Biochemist: The target is a bacterial DUF4286 domain-containing protein: MVIYQVLCTVPRAIEDEWRLWMLREHIRDVMNTEMFEHVMVARVLKPADDAHVRYCIQYYAPTLEHYEQYRKDFAPVLQAAHNAKYGGTISIERTVMVTDDAEHVERTERQR

The starting binder is a nanobody: EVQLVESGGGLVQAGGSLRLSCVASGIILKNGILAWYRQPPGNERDWVATILGGYTAYADSVKGRFTVSRDNAKNTLYLQMNSLEPEDTATYYCWDNRNKIWGQGTLVTVSS

This is the structural model for those sequences.
């Protein structure tokens, strides 16, 4: 599983407008490419900033090939759409990660 | 019943211009990701241009020469191709991402 992470630093003054547009339109358009099976959206609680809020958006692709297809064929127009509305106002950091197998990591069992 | 039909291809000299059309029937092109791809003879299909709402993106090889547009009243996607080069010789396809359908293709041949 490959994770395409987009970390957005959003001025608090436009947070509500940006968040609604992201959830109702932009994230849907990304998911409709069908290159990703899942998406998670999280607001970053720490570290905190009085002027900005950070949102972590993680798109989950089945394989690196699905992510590379997204990057080649779809990302240019989707990034252009976000940049036209919020370029210069919202900072974006993009990270591509591969999941590691943690299925066998368990808590220490309690003594019975 | 659901179709995309490209037209406007043909033979043109280098430096010339063509406008391709992609007319949809049985579906509405208004909302979603629409794209042009091309397949040069003996090669794989390559992305050319994409439109999403009022936003566009282009492959580096065609930036500044090609313009994608949409006429919602005519349910038609266009590709304006200017300053054509022999390397632009290909069969051009339109793609509707929402419905996952291709057009039949229209051949563009650019002579030197």
């Amino acid at each position: 599983m490959v994770i395409y992470q987009v970390l957005c630093t959003v001025p608090r003054a436009i947070e509500d407008e940006w968040r609604l547009w992201m959830l109702r339109e932009h994230i849907r358009d990304v998911m409709n490419t069908e290159m990703f099976e899942h998406v998670m959206v999280a607001r970053v609680l720490k570290p905190a900033d009085d002027a900005h809020v950070r949102y972590c958006i993680q798109y989950y692709a089945p394989t690196l090939e699905h992510y590379e297809q997204y990057r080649k064929d779809f990302a240019p127009v989707l990034q252009a759409a976000h940049n036209a509305k919020y370029g210069g106002t919202i900072s974006i950091e993009r990270t591509v990660m591969v999941t590691d197998d943690a299925e066998h990591v368990e808590r220490t069992e309690r003594q019975r | 019943e659901v179709q995309l039909v490209e037209s406007g291809g043909g033979l043109v000299q280098a430096g010339g211009s063509l406008r391709l059309s992609c007319v949809a029937s049985g579906i509405i092109l208004k909302n979603g990701i629409l794209a042009w791809y091309r397949q040069p003879p003996g090669n794989e299909r390559d992305w050319v241009a994409t439109i999403l709402g009022g936003y566009t993106a282009y492959a580096d090889s065609v930036k500044g020469r090609f313009t994608v547009s949409r006429d919602n009243a005519k349910n038609t996607l266009y590709l304006q191709m200017n300053s054509l080069e022999p390397e632009d010789t290909a069969t051009y396809y339109c793609w509707d991402n929402r419905n996952k359908i291709w057009g039949q293709g229209t051949l563009v041949t650019v002579s030197s």

Where do they meet?

Structural biologist: On a mostly helical patch of the target, with one stretch from R28 to E34 and another from K72 to A84. The nanobody uses all three CDR loops, plus framework residues Y37 and W47. Numbering is sequential along each chain, not an antibody scheme. All structures and binding changes here are computed, not measured in a lab.

Biochemist: Call the best design so far the reference, and build each candidate on it. What does L52Q do in the binder's CDR2?

Structural biologist: It is predicted to bind far worse. L52 rests against target D29 and V77, while the glutamine version cannot be placed reliably. A polar amide probably substitutes poorly for leucine's fit against valine. The starting design remains the reference.

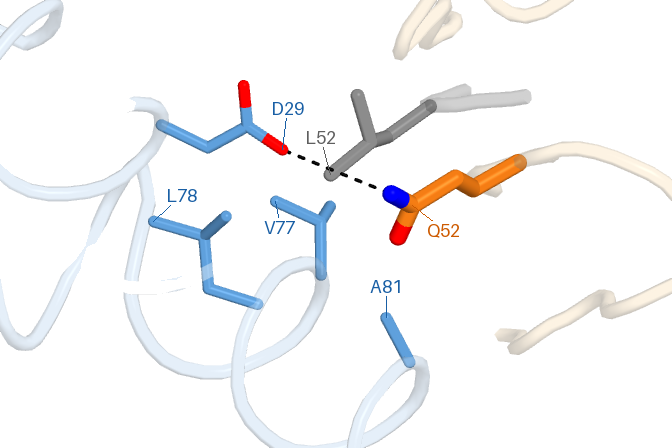
L52Q near target D29, V77, L78 and A81, with the old side chain gray, the new one orange and target residues blue. Here and below, any dashes link polar atoms that lie close in one sampled model; the text counts only contacts that most of the models share.

Biochemist: What about I51F in CDR2 with K100Q in CDR3?

Structural biologist: The pair is computed to be unfavorable and is dropped. Binder I51 only grazes target V77, whereas K100 hydrogen-bonds to the backbone of target N32 and lies against E34. Losing a positive charge beside that glutamate could matter, but no dependable complex emerges, and either mutation could be responsible.

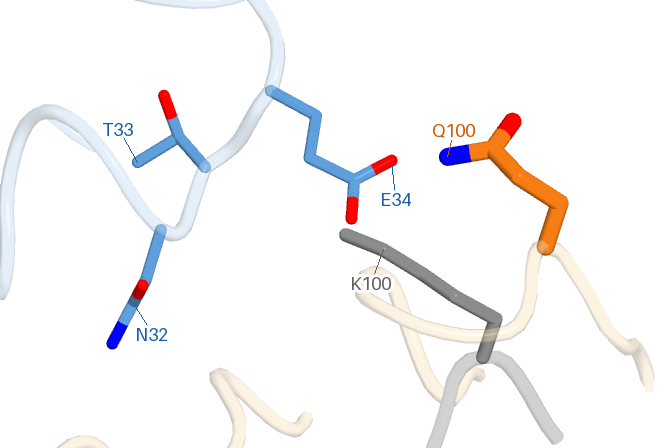
K100Q beside target N32, T33 and E34.

Biochemist: And an aromatic residue at 52, with L52W?

Structural biologist: Predicted binding is much worse, so leucine stays. There is no trustworthy arrangement to show what replaces its contacts with target D29 and V77. Tryptophan is hydrophobic but much bulkier, which suggests that shape matters here too.

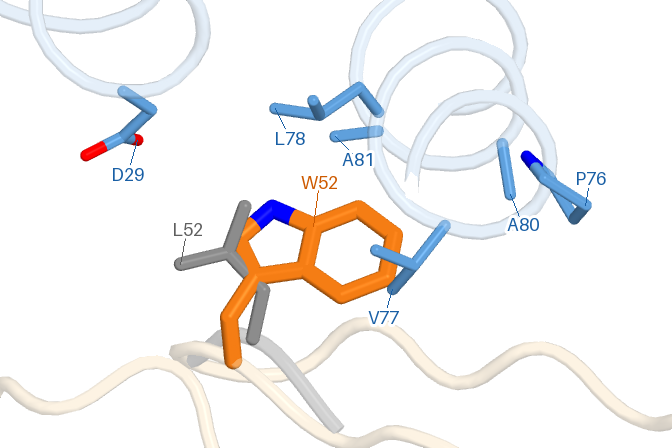
L52W laid onto the earlier design's pose, near target D29, V77, L78 and A81.

Biochemist: How does A57V in CDR2 fare together with K100H?

Structural biologist: It is computed to be strongly unfavorable, and neither mutation is kept. Binder A57 sits against target P76 and V77. Valine adds branching there, while histidine shortens the side chain beside target E34 and largely removes its charge. The candidate's placement is too uncertain to say which matters.

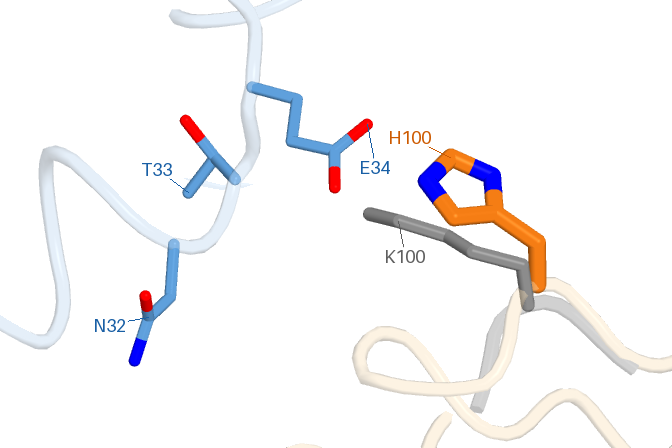
K100H laid onto the earlier design's pose, beside target N32, T33 and E34.

Biochemist: Suppose A57P is paired with N97Y in CDR3?

Structural biologist: That candidate is predicted to bind far worse and is set aside. Binder N97 hydrogen-bonds to the backbone of target N32 and touches F74. Tyrosine may crowd that spot, and proline may strain the binder's backbone at 57, but there is no reliable structure to support either idea.

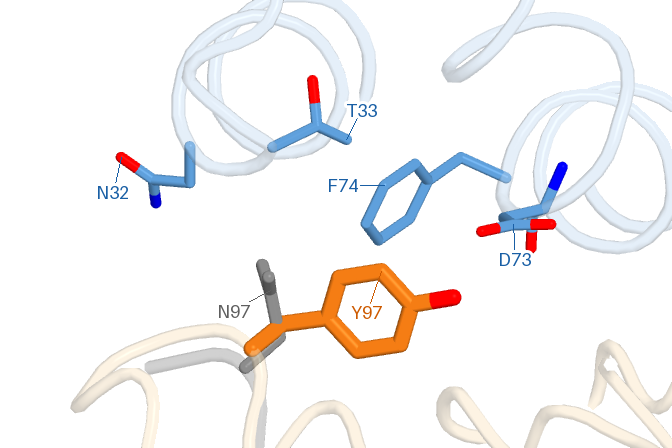
N97Y laid onto the earlier design's pose, near target N32, T33, D73 and F74.

Biochemist: What happens with G53H in CDR2?

Structural biologist: It is predicted to bind better and becomes the reference. Glycine has no lasting contact with the target, whereas histidine leans on target D29 and hydrogen-bonds to it. Giving that carboxylate a hydrogen-bond donor plausibly explains the gain.

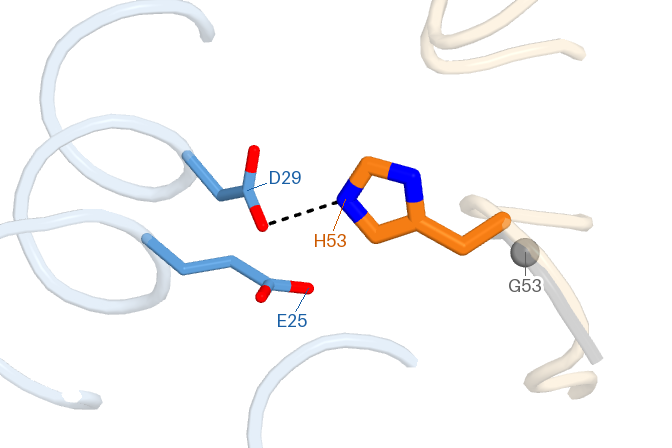
G53H with target E25 and D29.

Biochemist: And T50N, in the same loop?

Structural biologist: Predicted binding is essentially unchanged, so T50 stays. Both residues touch target V77. Asparagine adds a hydrogen bond to the backbone of target D73, and binder I33 gains contact with target L78, yet these additions bring no clear benefit.

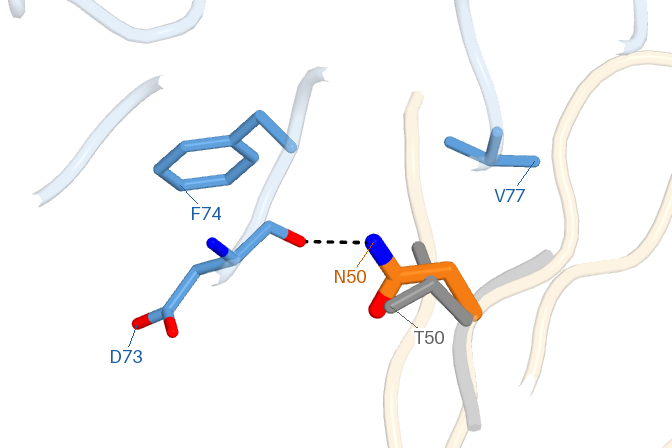
T50N beside target D73, F74 and V77.

Biochemist: What does H53Y do alongside A57N?

Structural biologist: The pair is computed to be about neutral, and the reference holds. Tyrosine gives up histidine's bond to target D29 and meets A81 instead. N57 keeps target P76, loses V77 and hydrogen-bonds to the backbone of K72. The binder shifts, so its T50 bonds to the backbone of target D73 while its L52 leaves D29. Gains and losses may cancel.

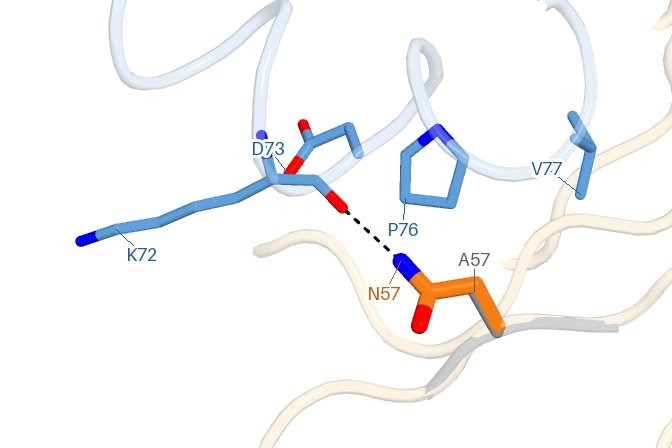
A57N near target K72, D73, P76 and V77, with the old binder laid onto the new pose.

Biochemist: How about I51E with Y55G, both in CDR2?

Structural biologist: Together they are predicted to bind much worse, and both are discarded. Glycine removes the ring covering target A81 and A84, and glutamate puts a charge at a position that hardly meets the target and may help pack the nanobody itself. Either could hurt, and the resulting complex is uncertain.

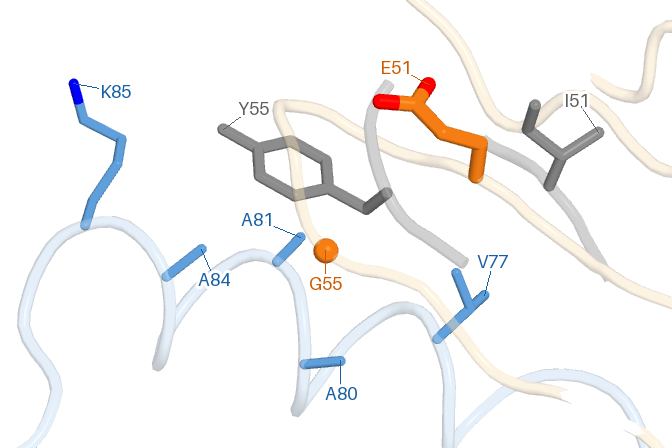
Y55G and I51E with target V77, A80, A81 and A84.

Biochemist: Take I33L in CDR1, combined with A57N.

Structural biologist: That is computed to be favorable, and both join H53 in the reference. Binder I33 touches target F74, while leucine reaches L78 as well. N57 again bonds to the backbone of target K72 and rests on P76. The binder shifts: its Y37 leaves target D73, its T50 bonds to that residue's backbone, and its L52 gains target A81. Neither mutation is tested alone, so the credit belongs to the pair.

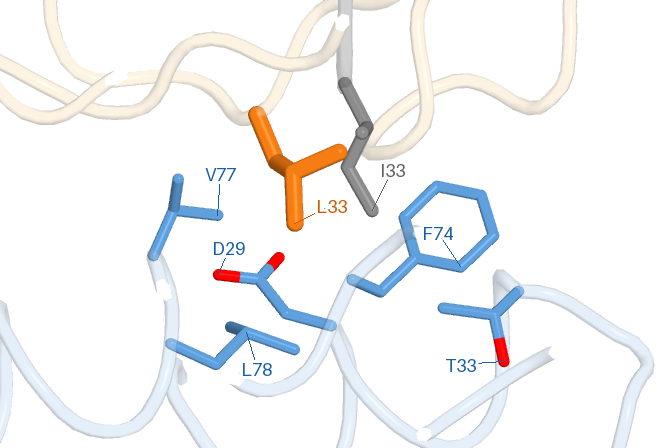
I33L among target T33, F74, V77 and L78.

Biochemist: What if that position then changes again, with L33E?

Structural biologist: Binding is predicted to be far worse, and L33 is retained. The glutamate candidate has no well-defined position on the target. Since leucine lies against target F74 and L78, the likely problem is burying a charge among hydrophobic side chains.

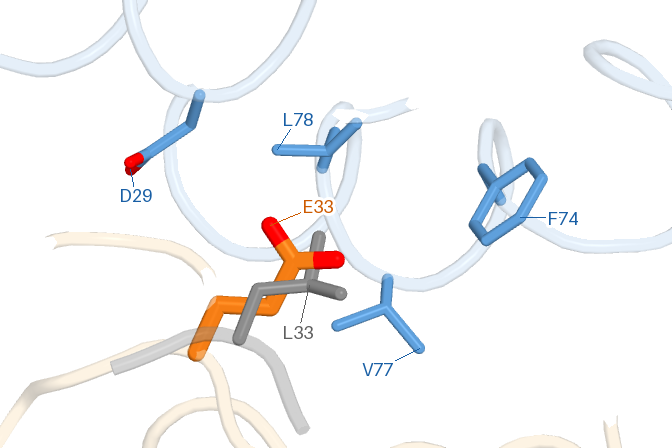
L33E near target D29, F74, V77 and L78.

Biochemist: Back in CDR3, what does N97T do?

Structural biologist: It is computed to be highly unfavorable, so N97 stays. In this reference, asparagine hydrogen-bonds to the backbones of target D29 and T33, and its own backbone bonds to N32. Threonine touches target N32 and T33 but makes none of those bonds. The amide's reach and geometry seem important.

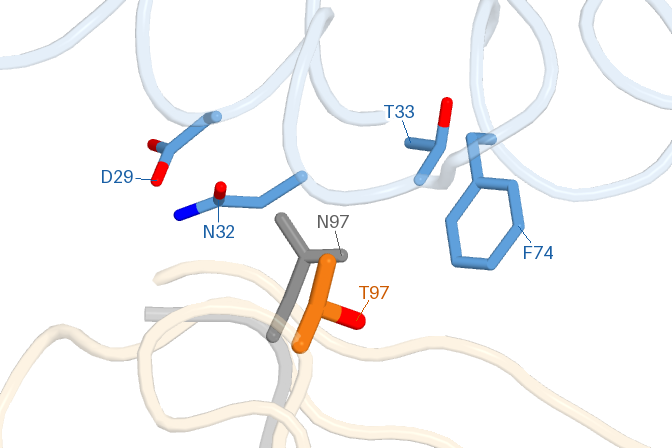
N97T with target D29, N32, T33 and F74.

Biochemist: And Y55R in CDR2?

Structural biologist: This candidate is predicted to bind far worse and is not kept. Tyrosine spans target V77, A80, A81 and A84, while arginine retains only V77 and A80. A broad ring probably suits this alanine-rich helix face better than a flexible, charged chain.

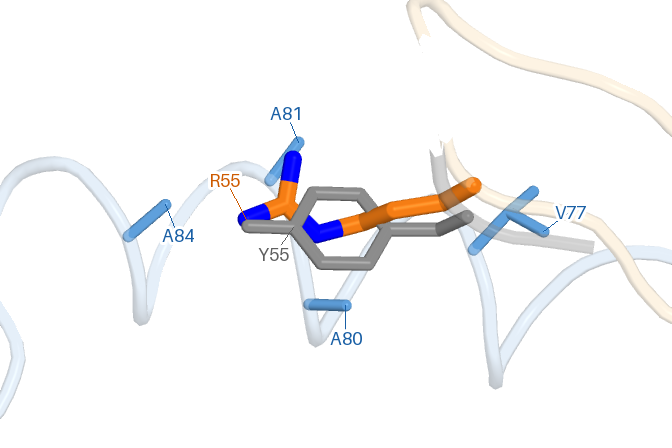
Y55R beside target V77, A80, A81 and A84.

Biochemist: How does R98N in CDR3 compare?

Structural biologist: The prediction is about level, and R98 remains. Arginine forms a salt bridge with target E25 but also lies close to the positive R28. Asparagine loses the bridge, hydrogen-bonds to R28 and keeps the backbone bond to target N32. Removing both an attraction and a repulsion may be an even trade.

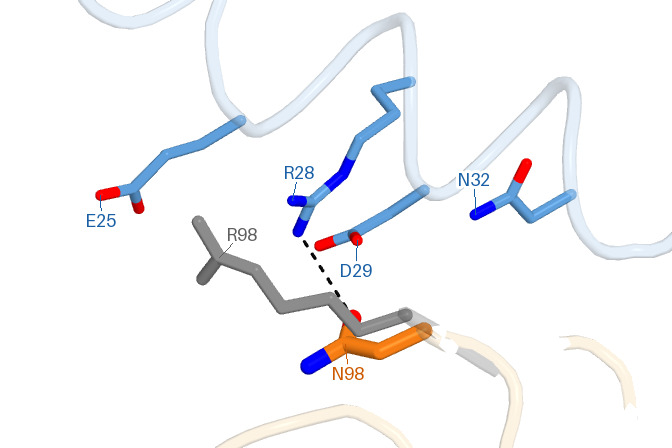
R98N near target E25, R28, D29 and N32.

Biochemist: What about Y55F in CDR2 with N99E in CDR3?

Structural biologist: The combination is predicted to bind better and becomes the reference. Phenylalanine covers target V77, A80, A81 and A84 just as tyrosine does, and neither residue at 99 makes a steady contact. Binder W95 gains target F74, while hydrogen bonds to target T33 and R28 disappear. Shedding a hydroxyl may suit the nonpolar patch, but the contacts neither explain the gain clearly nor assign it to one mutation.

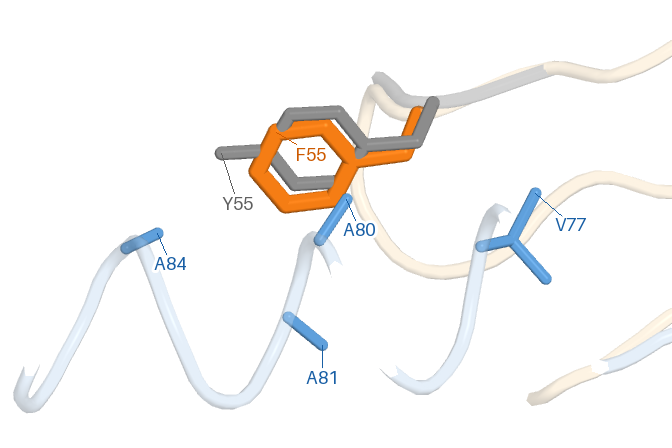
Y55F beside target V77, A80, A81 and A84.

Biochemist: And N57Y together with K100R?

Structural biologist: They are computed to be unfavorable, leaving the reference as it is. Tyrosine still touches target P76 but loses the bond to the K72 backbone. Arginine preserves lysine's salt bridge with target E34. The lost bond is a possible cause, though others appear elsewhere and arginine cannot be ruled out.

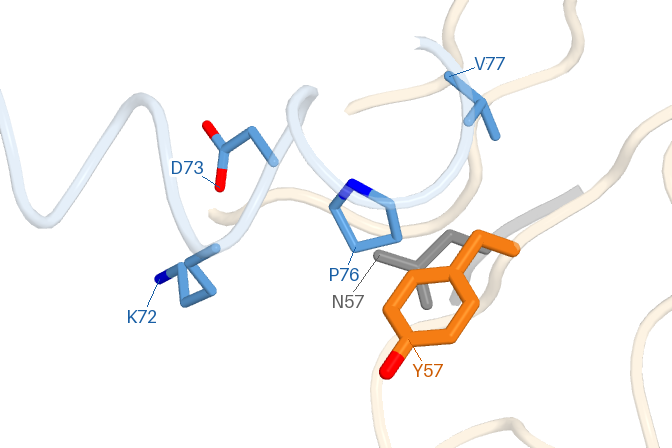
N57Y with target K72, D73, P76 and V77.

Biochemist: What comes of N97Y with its neighbor R98K?

Structural biologist: Predicted binding is much worse, and neither is carried forward. Tyrosine trades asparagine's hydrogen bonds with target D29 and N32 for contact with F74, while binder L33 loses both F74 and L78. Lysine merely brushes target N32, without arginine's backbone bond. The ring may displace L33, although the mutations are not separated.

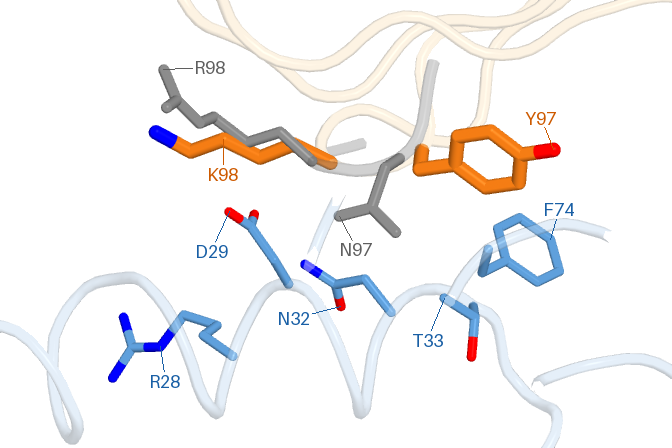
N97Y and R98K near target R28, D29, N32, T33 and F74.

Biochemist: How does L52I fare in CDR2?

Structural biologist: It is computed to be strongly unfavorable, so L52 stays. Leucine now touches target V77, L78 and A81. Isoleucine misses L78, and binder W95 loses target F74, while new polar contacts in CDR3 apparently fail to compensate. Alongside glutamine and tryptophan, this suggests that the site needs leucine's particular nonpolar shape, down to where it branches.

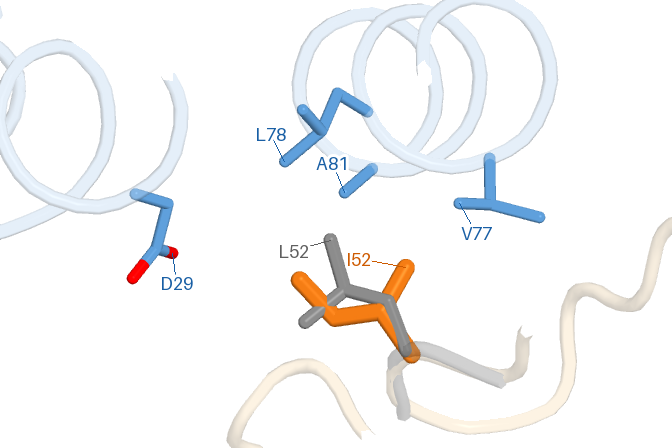
L52I among target D29, V77, L78 and A81.

Biochemist: Which design is best overall?

Structural biologist: The one carrying I33L, G53H, Y55F, A57N and N99E. It is predicted to bind far better than the start, with a confidently modelled interface. Its sequence is: EVQLVESGGGLVQAGGSLRLSCVASGIILKNGLLAWYRQPPGNERDWVATILHGFTNYADSVKGRFTVSRDNAKNTLYLQMNSLEPEDTATYYCWDNREKIWGQGTLVTVSS

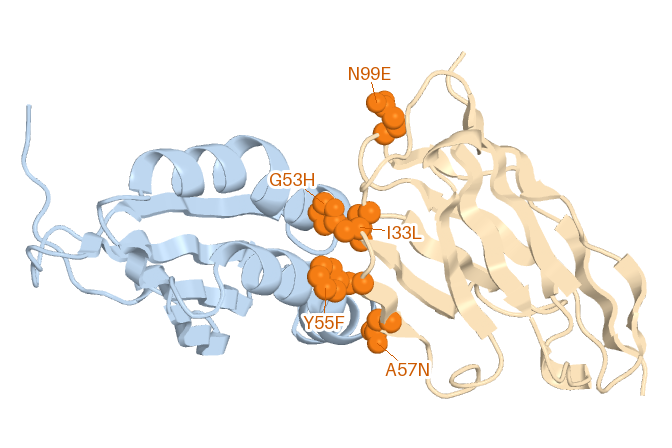
The whole final complex, with the target pale blue, the binder pale orange and side chains that differ from the start as orange spheres.

Biochemist: So what does this target want from a binder?

Structural biologist: The predictions favor a closely fitted hydrophobic center. Binder L33 meets target F74 and L78, L52 meets V77, L78 and A81, and an aromatic ring at 55 covers V77 and the nearby alanines. Binder T50 and W95 add packing on target F74.

Around that center, they favor polar groups that reach the target's backbone: asparagine at 97 for D29, asparagine at 57 for K72, and threonine or asparagine at 50 for D73. Binder K100 supplies a positive charge beside target E34. Histidine at 53 is favorable when introduced, although its bond to target D29 is absent from the final interface, and position 98 tolerates asparagine.

They disfavor charge at 33 or 55, reshaping L52, and replacing N97 with threonine or, at least in the pairs tried, tyrosine. Extra contacts alone do not ensure better predicted binding.